Nanobody variants against a MerR family transcriptional regulator

The starting design is a 121-residue nanobody that sits with all three of its binding loops, CDR1, CDR2 and CDR3, against a MerR family transcriptional regulator. It covers a patch of helical surface and an adjoining loop. All structures described here are modeled, so every effect on binding is a prediction rather than a measurement.

Target sequence: MSNKNLIQIREFCLYHEIENTFITELHNYGLIKIIIQEEDEYLEPEQLPAVEKMIRLHYDLKINLEGIDAIAHLLNRIELLQQNLIASQNKLRLYEEKTEELN

Starting nanobody sequence: QVQLVESGGGMVQPGGSLRLSCAASGFIFIDYNMSWVRRAPGKGPEWVSYISAVRGFTDYADSVKGRFTISRDNAKNTLYLQMNSLKPEDTALYYCARLPGPKRTVDGAIWGQGTQVTVSS

Structure prediction before any mutation:
Amino acid sequence: MSNKNLIQIREFCLYHEIENTFITELHNYGLIKIIIQEEDEYLEPEQLPAVEKMIRLHYDLKINLEGIDAIAHLLNRIELLQQNLIASQNKLRLYEEKTEELN
Amino acid sequence: QVQLVESGGGMVQPGGSLRLSCAASGFIFIDYNMSWVRRAPGKGPEWVSYISAVRGFTDYADSVKGRFTISRDNAKNTLYLQMNSLKPEDTALYYCARLPGPKRTVDGAIWGQGTQVTVSS
């Protein structure tokens, strides 16, 4: 059985000209999920935007793994706050629409 | 003050289910990778399950894979372990662990006092 959508990490690292150890460290920090099949390591395609962003942070901006981890956690907090803000704004807007309909 | 308080343990027959909870306080819960670790009578600690802080990636020991499910509720600062199809060898004191930093190592982890799970007929 083949995994049509998996990306082999060895090939991914060759394409991006990066060290395999960088991907291993991202996994150790819990920032990516690695799939192991028949002694080879793979990434799921939905992770590509996040992994490619972390590559740019590390190789282009010289941010170390601890810094990348901190950024990921801060973005996670921002996303949760934005979700809560959107939910509150939608609730307020719905209330305002109902009040206007009654007048 | 960092605290982890495990609950939900008990005695259950083989094939039964339990759900463990770990209430966290005194730190920013969403910043930390978390694990469950168990200690059976007369044995050393055994890692059971892991969940990452960012995106909630999970992993399991082979002995529990397919039977246990780790989860976290970041709004309630609570870590969970759903244990199904319990076996006598799952009998142990189960600990919630806050991992000490960005790495998966348990060295320097903060632990709760544990909750006892006993699986016997």

Residues are numbered sequentially along each chain, not by an antibody scheme. In CDR1, Ile28 and Ile30 rest against target Arg77, while Asp31 forms a salt bridge with that arginine and a backbone hydrogen bond to target His73. Nanobody Asn33 hydrogen-bonds to the backbone of target Tyr29. In CDR2, Ser52 meets target Gly30, Ala53 and Val54 lie against the helix carrying His73, and Phe57 covers the target loop from Leu31 to Lys33. In CDR3, Pro102, Lys103 and Arg104 together reach target His27, Asn28, Tyr29 and Asp69. This design serves as the current lead until a mutant improves on it.

The first mutant has glutamine in place of Asp31 in CDR1, and predicted affinity decreases. The aspartate pairs with target Arg77 and bonds through its backbone to target His73, whereas the mutant cannot be placed reliably on the target. Glutamine is longer and uncharged, so loss of the salt bridge is a likely cause.

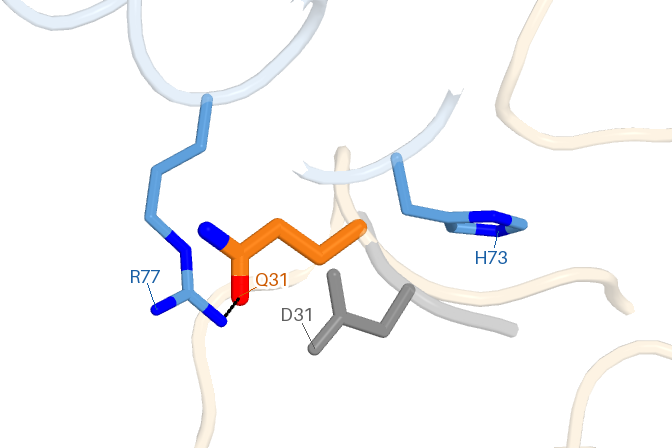
Glutamine in place of Asp31 near target His73 and Arg77, with the old side chain in gray, the new one in orange and target residues in blue. These views use one predicted model apiece and draw its polar contacts as dashes; a bond that most other predictions lack is treated as absent in the text.

With leucine in place of Val54 in CDR2, the nanobody is less likely to bind, by the model. Valine fits against target Ala72 and His73, and no dependable arrangement emerges for the leucine mutant. Both side chains are hydrophobic, which suggests that size or branching matters against this helix.

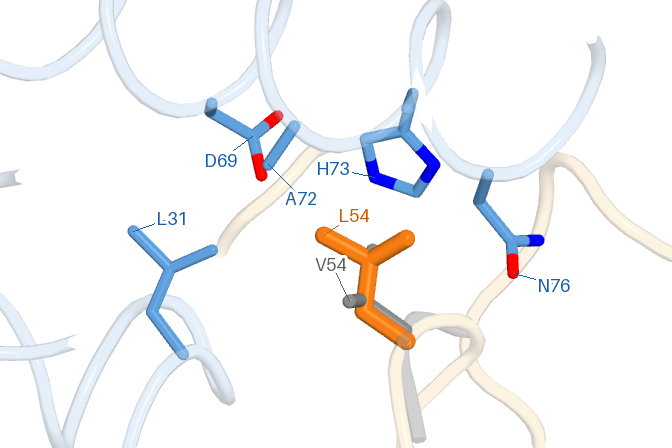
Leucine in place of Val54, with target Leu31, Ala72, His73 and Asn76.

Aspartate in place of Ser52, also in CDR2, decreases predicted affinity. The small, neutral serine lies against target Gly30, but the mutant's position on the target is uncertain. A carboxylate is costly to strip of water, and a glycine offers no positive charge in return, which may explain the result.

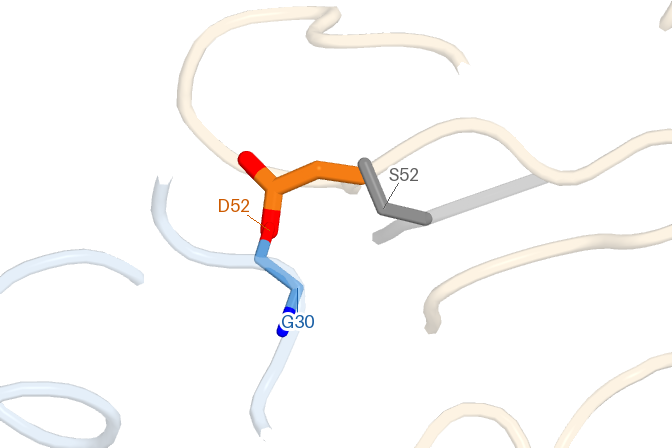
Aspartate in place of Ser52, beside target Gly30.

Aspartate in place of Tyr50 in CDR2 leaves predicted affinity about the same, and the change is not kept. The tyrosine only grazes target Tyr29 and Gly30, and the aspartate makes no lasting contact, so the position appears peripheral. Nanobody Arg104 also loses its packing on target His27 and Asn28 and its hydrogen bond to the histidine side chain. The contacts do not explain why this costs so little.

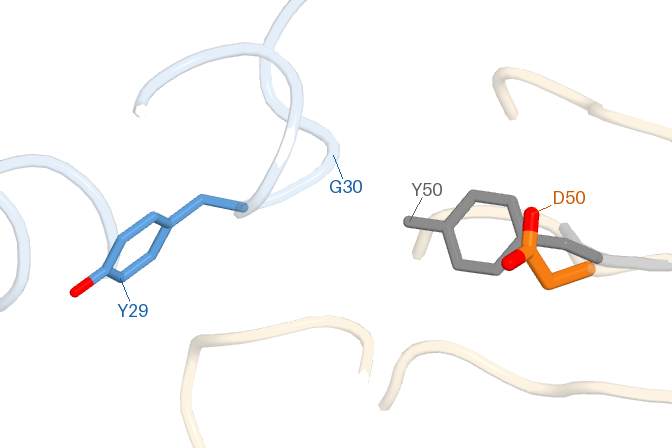
Aspartate in place of Tyr50, near target Tyr29 and Gly30.

The next mutant combines asparagine in place of Arg55 in CDR2 with glutamate in place of Asp107 in CDR3. It is less likely to bind, by the model. Arg55 only brushes target Leu31 and Ala50, and Asp107 has no stable partner on the target. With such sparse contacts and no trustworthy structure for the mutant complex, the decrease cannot be assigned to either change.

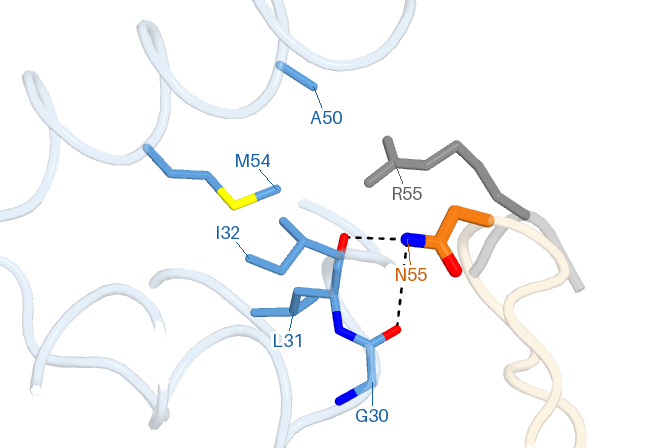
Asparagine in place of Arg55, with target Leu31, Ile32 and Ala50.

Phenylalanine in place of Ile30 in CDR1, together with alanine in place of Lys103 in CDR3, decreases predicted affinity. In the current lead, Ile30 leans on target Arg77 and Lys103 on target Tyr29, while the mutant's contacts are unresolved. The ring may crowd the arginine, or the short alanine may leave the tyrosine uncovered, and this mutant does not separate the two.

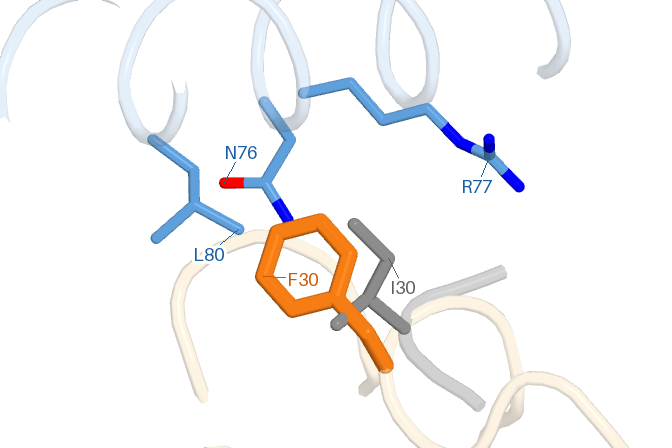
Phenylalanine in place of Ile30, near target Asn76, Arg77 and Leu80.

A mutant with phenylalanine in place of Ala53 in CDR2 is less likely to bind, by the model. Alanine sits directly against target His73, and the mutant settles into no clear binding position. A space that suits a methyl group probably cannot take an aromatic ring without pushing the loop off the helix.

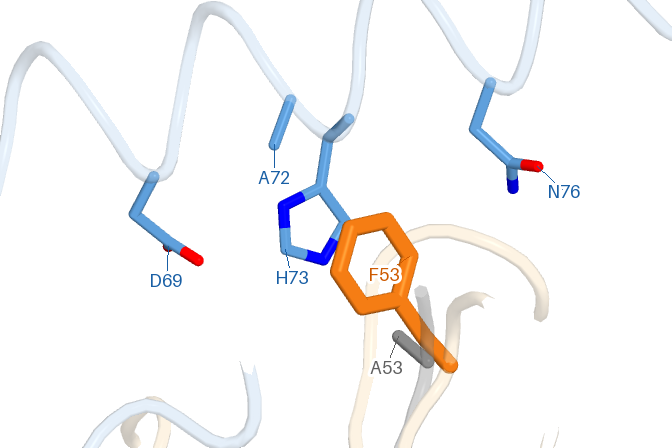
Phenylalanine in place of Ala53, overlaid on the earlier design's pose, with target Asp69, Ala72, His73 and Asn76.

Predicted affinity decreases with alanine in place of Val54. The valine's packing on target Ala72 and His73 gives way to a poorly defined complex. Since the larger leucine also falls short, this site seems to need a side chain that fills a shallow space without overfilling it.

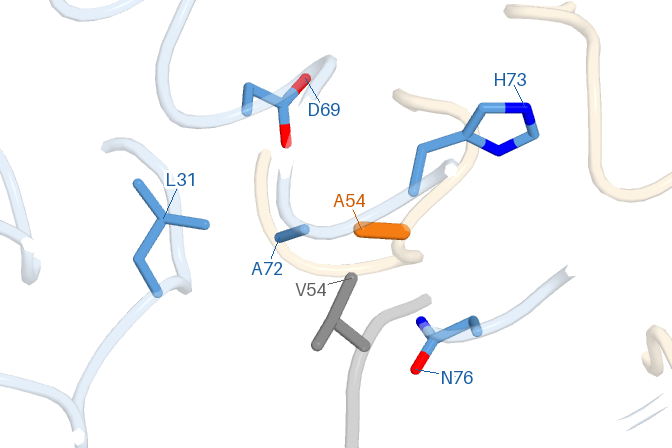
Alanine in place of Val54, facing target Leu31, Ala72 and His73.

With valine in place of Ile30, the nanobody is about as likely to bind as before, by the model. Isoleucine touches target Arg77, whereas valine touches target Leu80, a turn further along the helix. One modest packing contact apparently substitutes for another. The starting design remains the current lead.

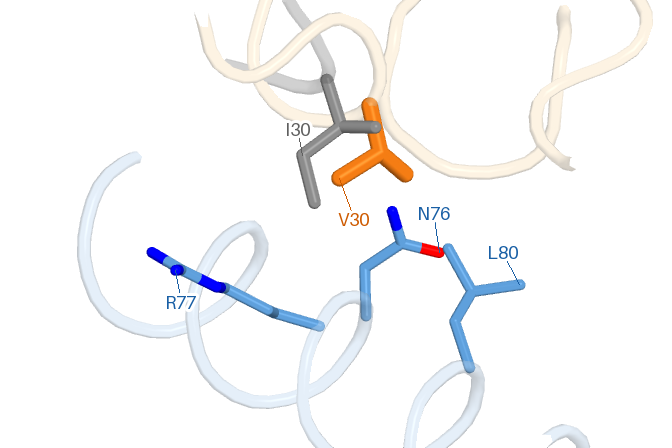
Valine in place of Ile30, near target Asn76, Arg77 and Leu80.

The next mutant pairs phenylalanine in place of Arg55 in CDR2 with glycine in place of Pro102 in CDR3, and predicted affinity increases. Phenylalanine packs against target Leu31, which the arginine only skimmed. Glycine gives up proline's packing on target Tyr29 and Asp69 and keeps only light contact with that area. A nonpolar ring plausibly suits leucine better than a charged group does, and glycine may let CDR3 relax, but neither change is tested alone. Both are carried forward in the current lead.

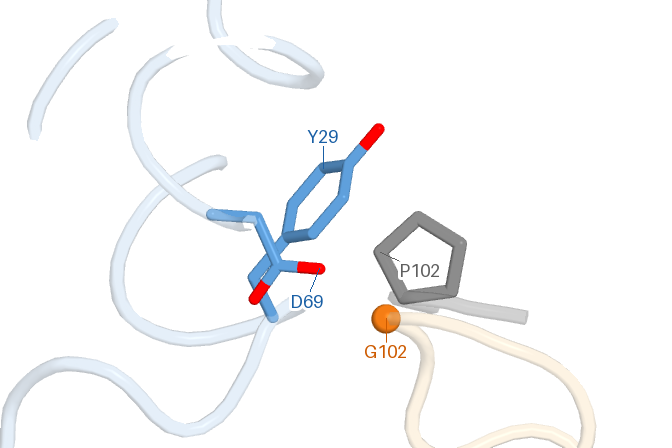
Glycine in place of Pro102, with target Tyr29 and Asp69.

Glycine in place of both Val54 in CDR2 and Arg104 in CDR3 makes the nanobody far less likely to bind, by the model. Valine supplies packing on target Ala72 and His73, and arginine supplies packing and hydrogen bonds at target His27 and Asn28. The mutant has no reliable placement. Removing side chains at two separate parts of the interface, while loosening both loops, probably accounts for the large drop, though the share of each is unknown.

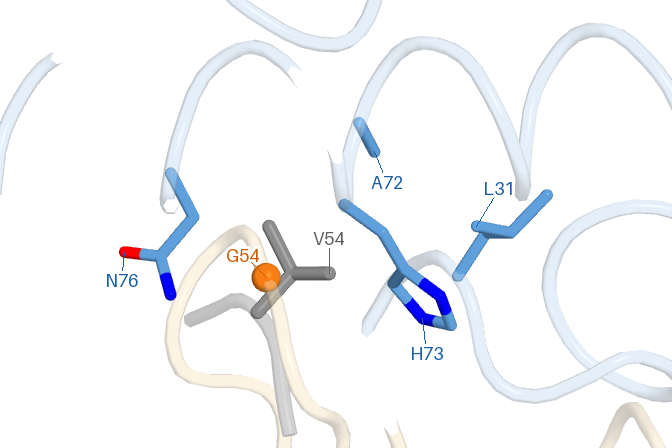
Glycine in place of Val54, with target Leu31, Ala72, His73 and Asn76.

With arginine in place of Gly101 in CDR3, predicted affinity increases greatly. Glycine makes no consistent contact, whereas arginine forms a salt bridge with target Asp69 and lies against target His73. Its length and positive charge appear well matched to this acidic spot on the helix. Elsewhere, nanobody Val54 gains contact with target Leu31, and Lys103 trades packing on target Tyr29 for a backbone hydrogen bond with target Asn28. Nanobody Arg104 loses its own backbone bond to Asn28 and its bond to the side chain of target His27. This mutant becomes the current lead.

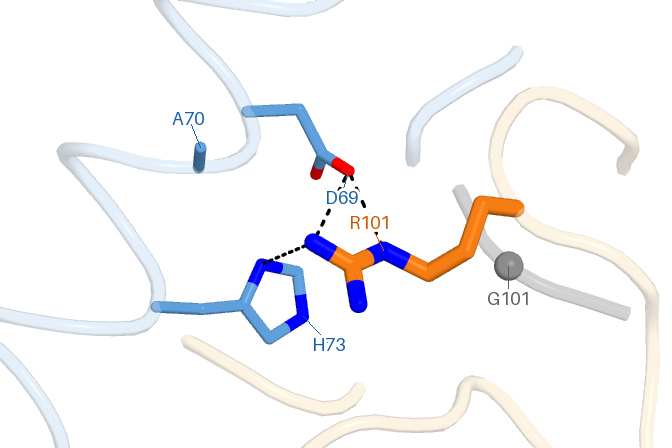
Arginine in place of Gly101, near target Asp69, Ala70 and His73.

A mutant carrying phenylalanine in place of Asp31 and methionine in place of Gly102 is much less likely to bind, by the model. Asp31 engages target Arg77 and His73, Gly102 lightly touches target Asn28 and Tyr29, and the new side chains cannot be located with confidence. Phenylalanine cannot form the salt bridge, and methionine may crowd or stiffen CDR3, so either could contribute.

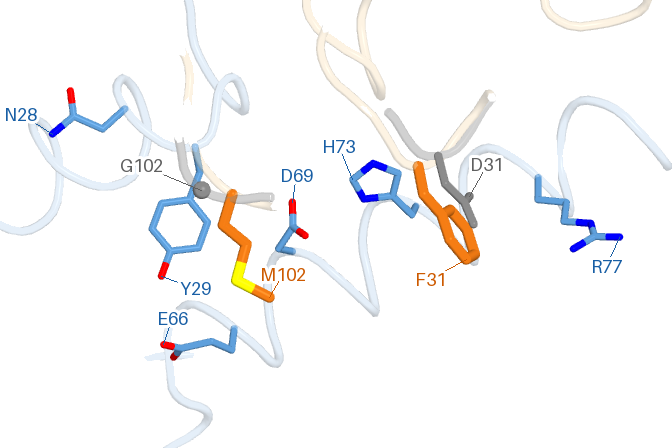
Methionine in place of Gly102 and phenylalanine in place of Asp31, with target Asn28, Tyr29, Asp69, His73 and Arg77.

Leucine in place of Phe57 in CDR2 decreases predicted affinity. In the current lead the ring spans target Leu31, Ile32, Lys33 and Gln47, but leucine reaches only Ile32 and Lys33, and nanobody Phe55 loses its hold on Leu31. New backbone hydrogen bonds, from nanobody Ala53 to target Asn76 and from nanobody Thr58 to target Lys33, do not make up the difference. The target loop seems to favor a broad aromatic face.

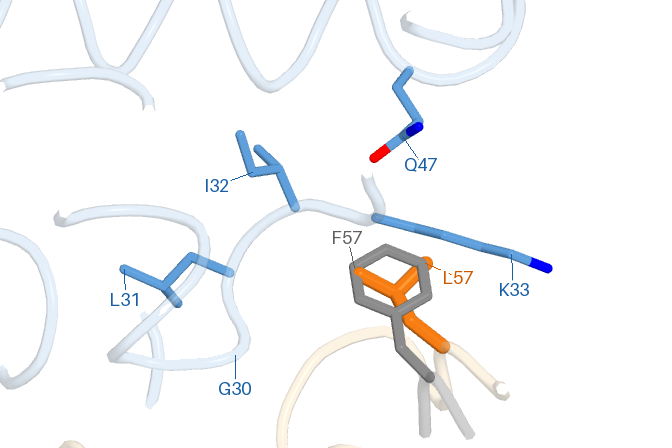
Leucine in place of Phe57, with target Leu31, Ile32, Lys33 and Gln47.

Given glutamine in place of Arg104, the nanobody is less likely to bind, by the model. Glutamine still rests on target His27 and hydrogen-bonds to its backbone, but packing on target Asn28 is replaced by a bond between the backbones. Nanobody Thr58 also gains a backbone bond to target Lys33. The decrease may reflect the shorter reach or the missing charge, although the contacts do not settle this.

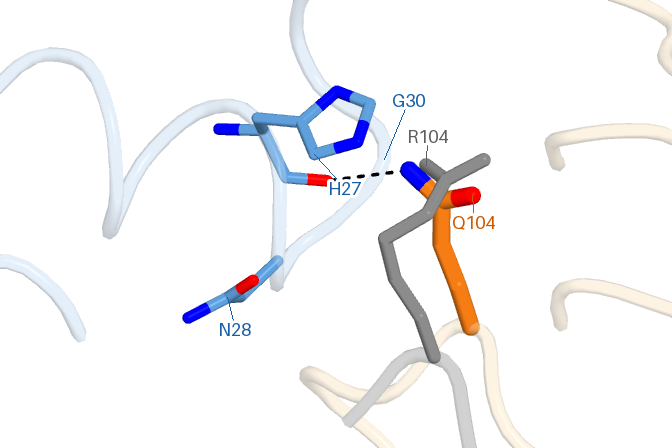
Glutamine in place of Arg104, near target His27, Asn28 and Gly30.

Lysine in place of Arg101, combined with isoleucine in place of Gly102, decreases predicted affinity. Although positive, lysine keeps neither the salt bridge to target Asp69 nor the contact with target His73. Isoleucine packs on target Asn28 and Tyr29, but nanobody Lys103 loses its backbone bond to Asn28, and Arg104 lets go of target His27. Backbone bonds appear from nanobody Ala53 and Thr58 to target Asn76 and Lys33, respectively. Lysine may be a poor substitute for arginine's flat charged group, or the bulky isoleucine may displace the loop.

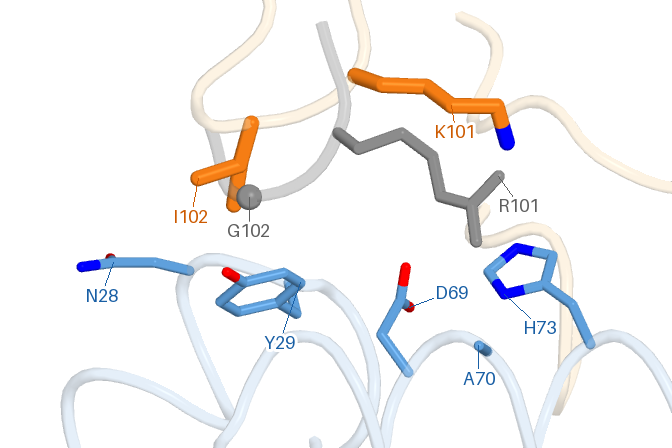
Lysine in place of Arg101 and isoleucine in place of Gly102, with target Asn28, Tyr29, Asp69 and His73.

With phenylalanine in place of Arg104, predicted affinity decreases sharply. The ring still touches target His27, but the hydrogen bond to that residue's backbone and the packing on target Asn28 are gone, while nanobody Ala53 gains a backbone bond to target Asn76. Glutamine retains the bond to His27 and costs less, which suggests that this position needs a hydrogen-bond donor as well as bulk.

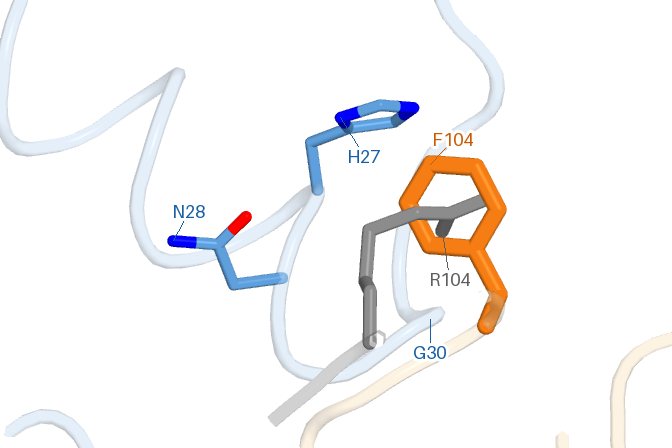
Phenylalanine in place of Arg104, near target His27, Asn28 and Gly30.

The best design overall has phenylalanine in place of Arg55, arginine in place of Gly101 and glycine in place of Pro102. By the model, it is far more likely to bind than the starting design, and its interface is predicted with moderate confidence.

Final nanobody sequence: QVQLVESGGGMVQPGGSLRLSCAASGFIFIDYNMSWVRRAPGKGPEWVSYISAVFGFTDYADSVKGRFTISRDNAKNTLYLQMNSLKPEDTALYYCARLPRGKRTVDGAIWGQGTQVTVSS

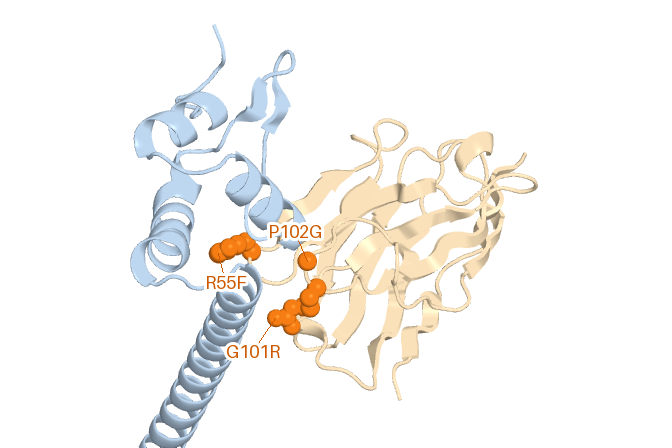
The whole final complex, with the target in pale blue, the nanobody in pale orange and the side chains that differ from the start as orange spheres.

Against this target, the predictions favor a binder that complements the charges on either side of target His73, with aspartate at nanobody position 31 for target Arg77 and arginine at position 101 for target Asp69. Close to that helix they favor compact nonpolar side chains, alanine at 53 and valine at 54. Along the target loop from Gly30 to Lys33 they favor a small neutral serine at 52 and an aromatic ring at 57. Phenylalanine at 55 and glycine at 102 are supported as a pair. At target His27 and Asn28, a long hydrogen-bond donor at nanobody position 104 fares best, with arginine ahead of glutamine. Nanobody Ile28 and Asn33 keep their contacts but are untested, while position 30 tolerates valine and position 50 tolerates aspartate.

The predictions argue against removing the nanobody's charge at 31, adding a negative charge at 52, placing a large ring at 53, enlarging or shrinking the valine at 54, giving up the ring at 57, or putting a nonpolar side chain at 104. Bulky residues at 102 also warrant caution, although they appear only alongside other changes.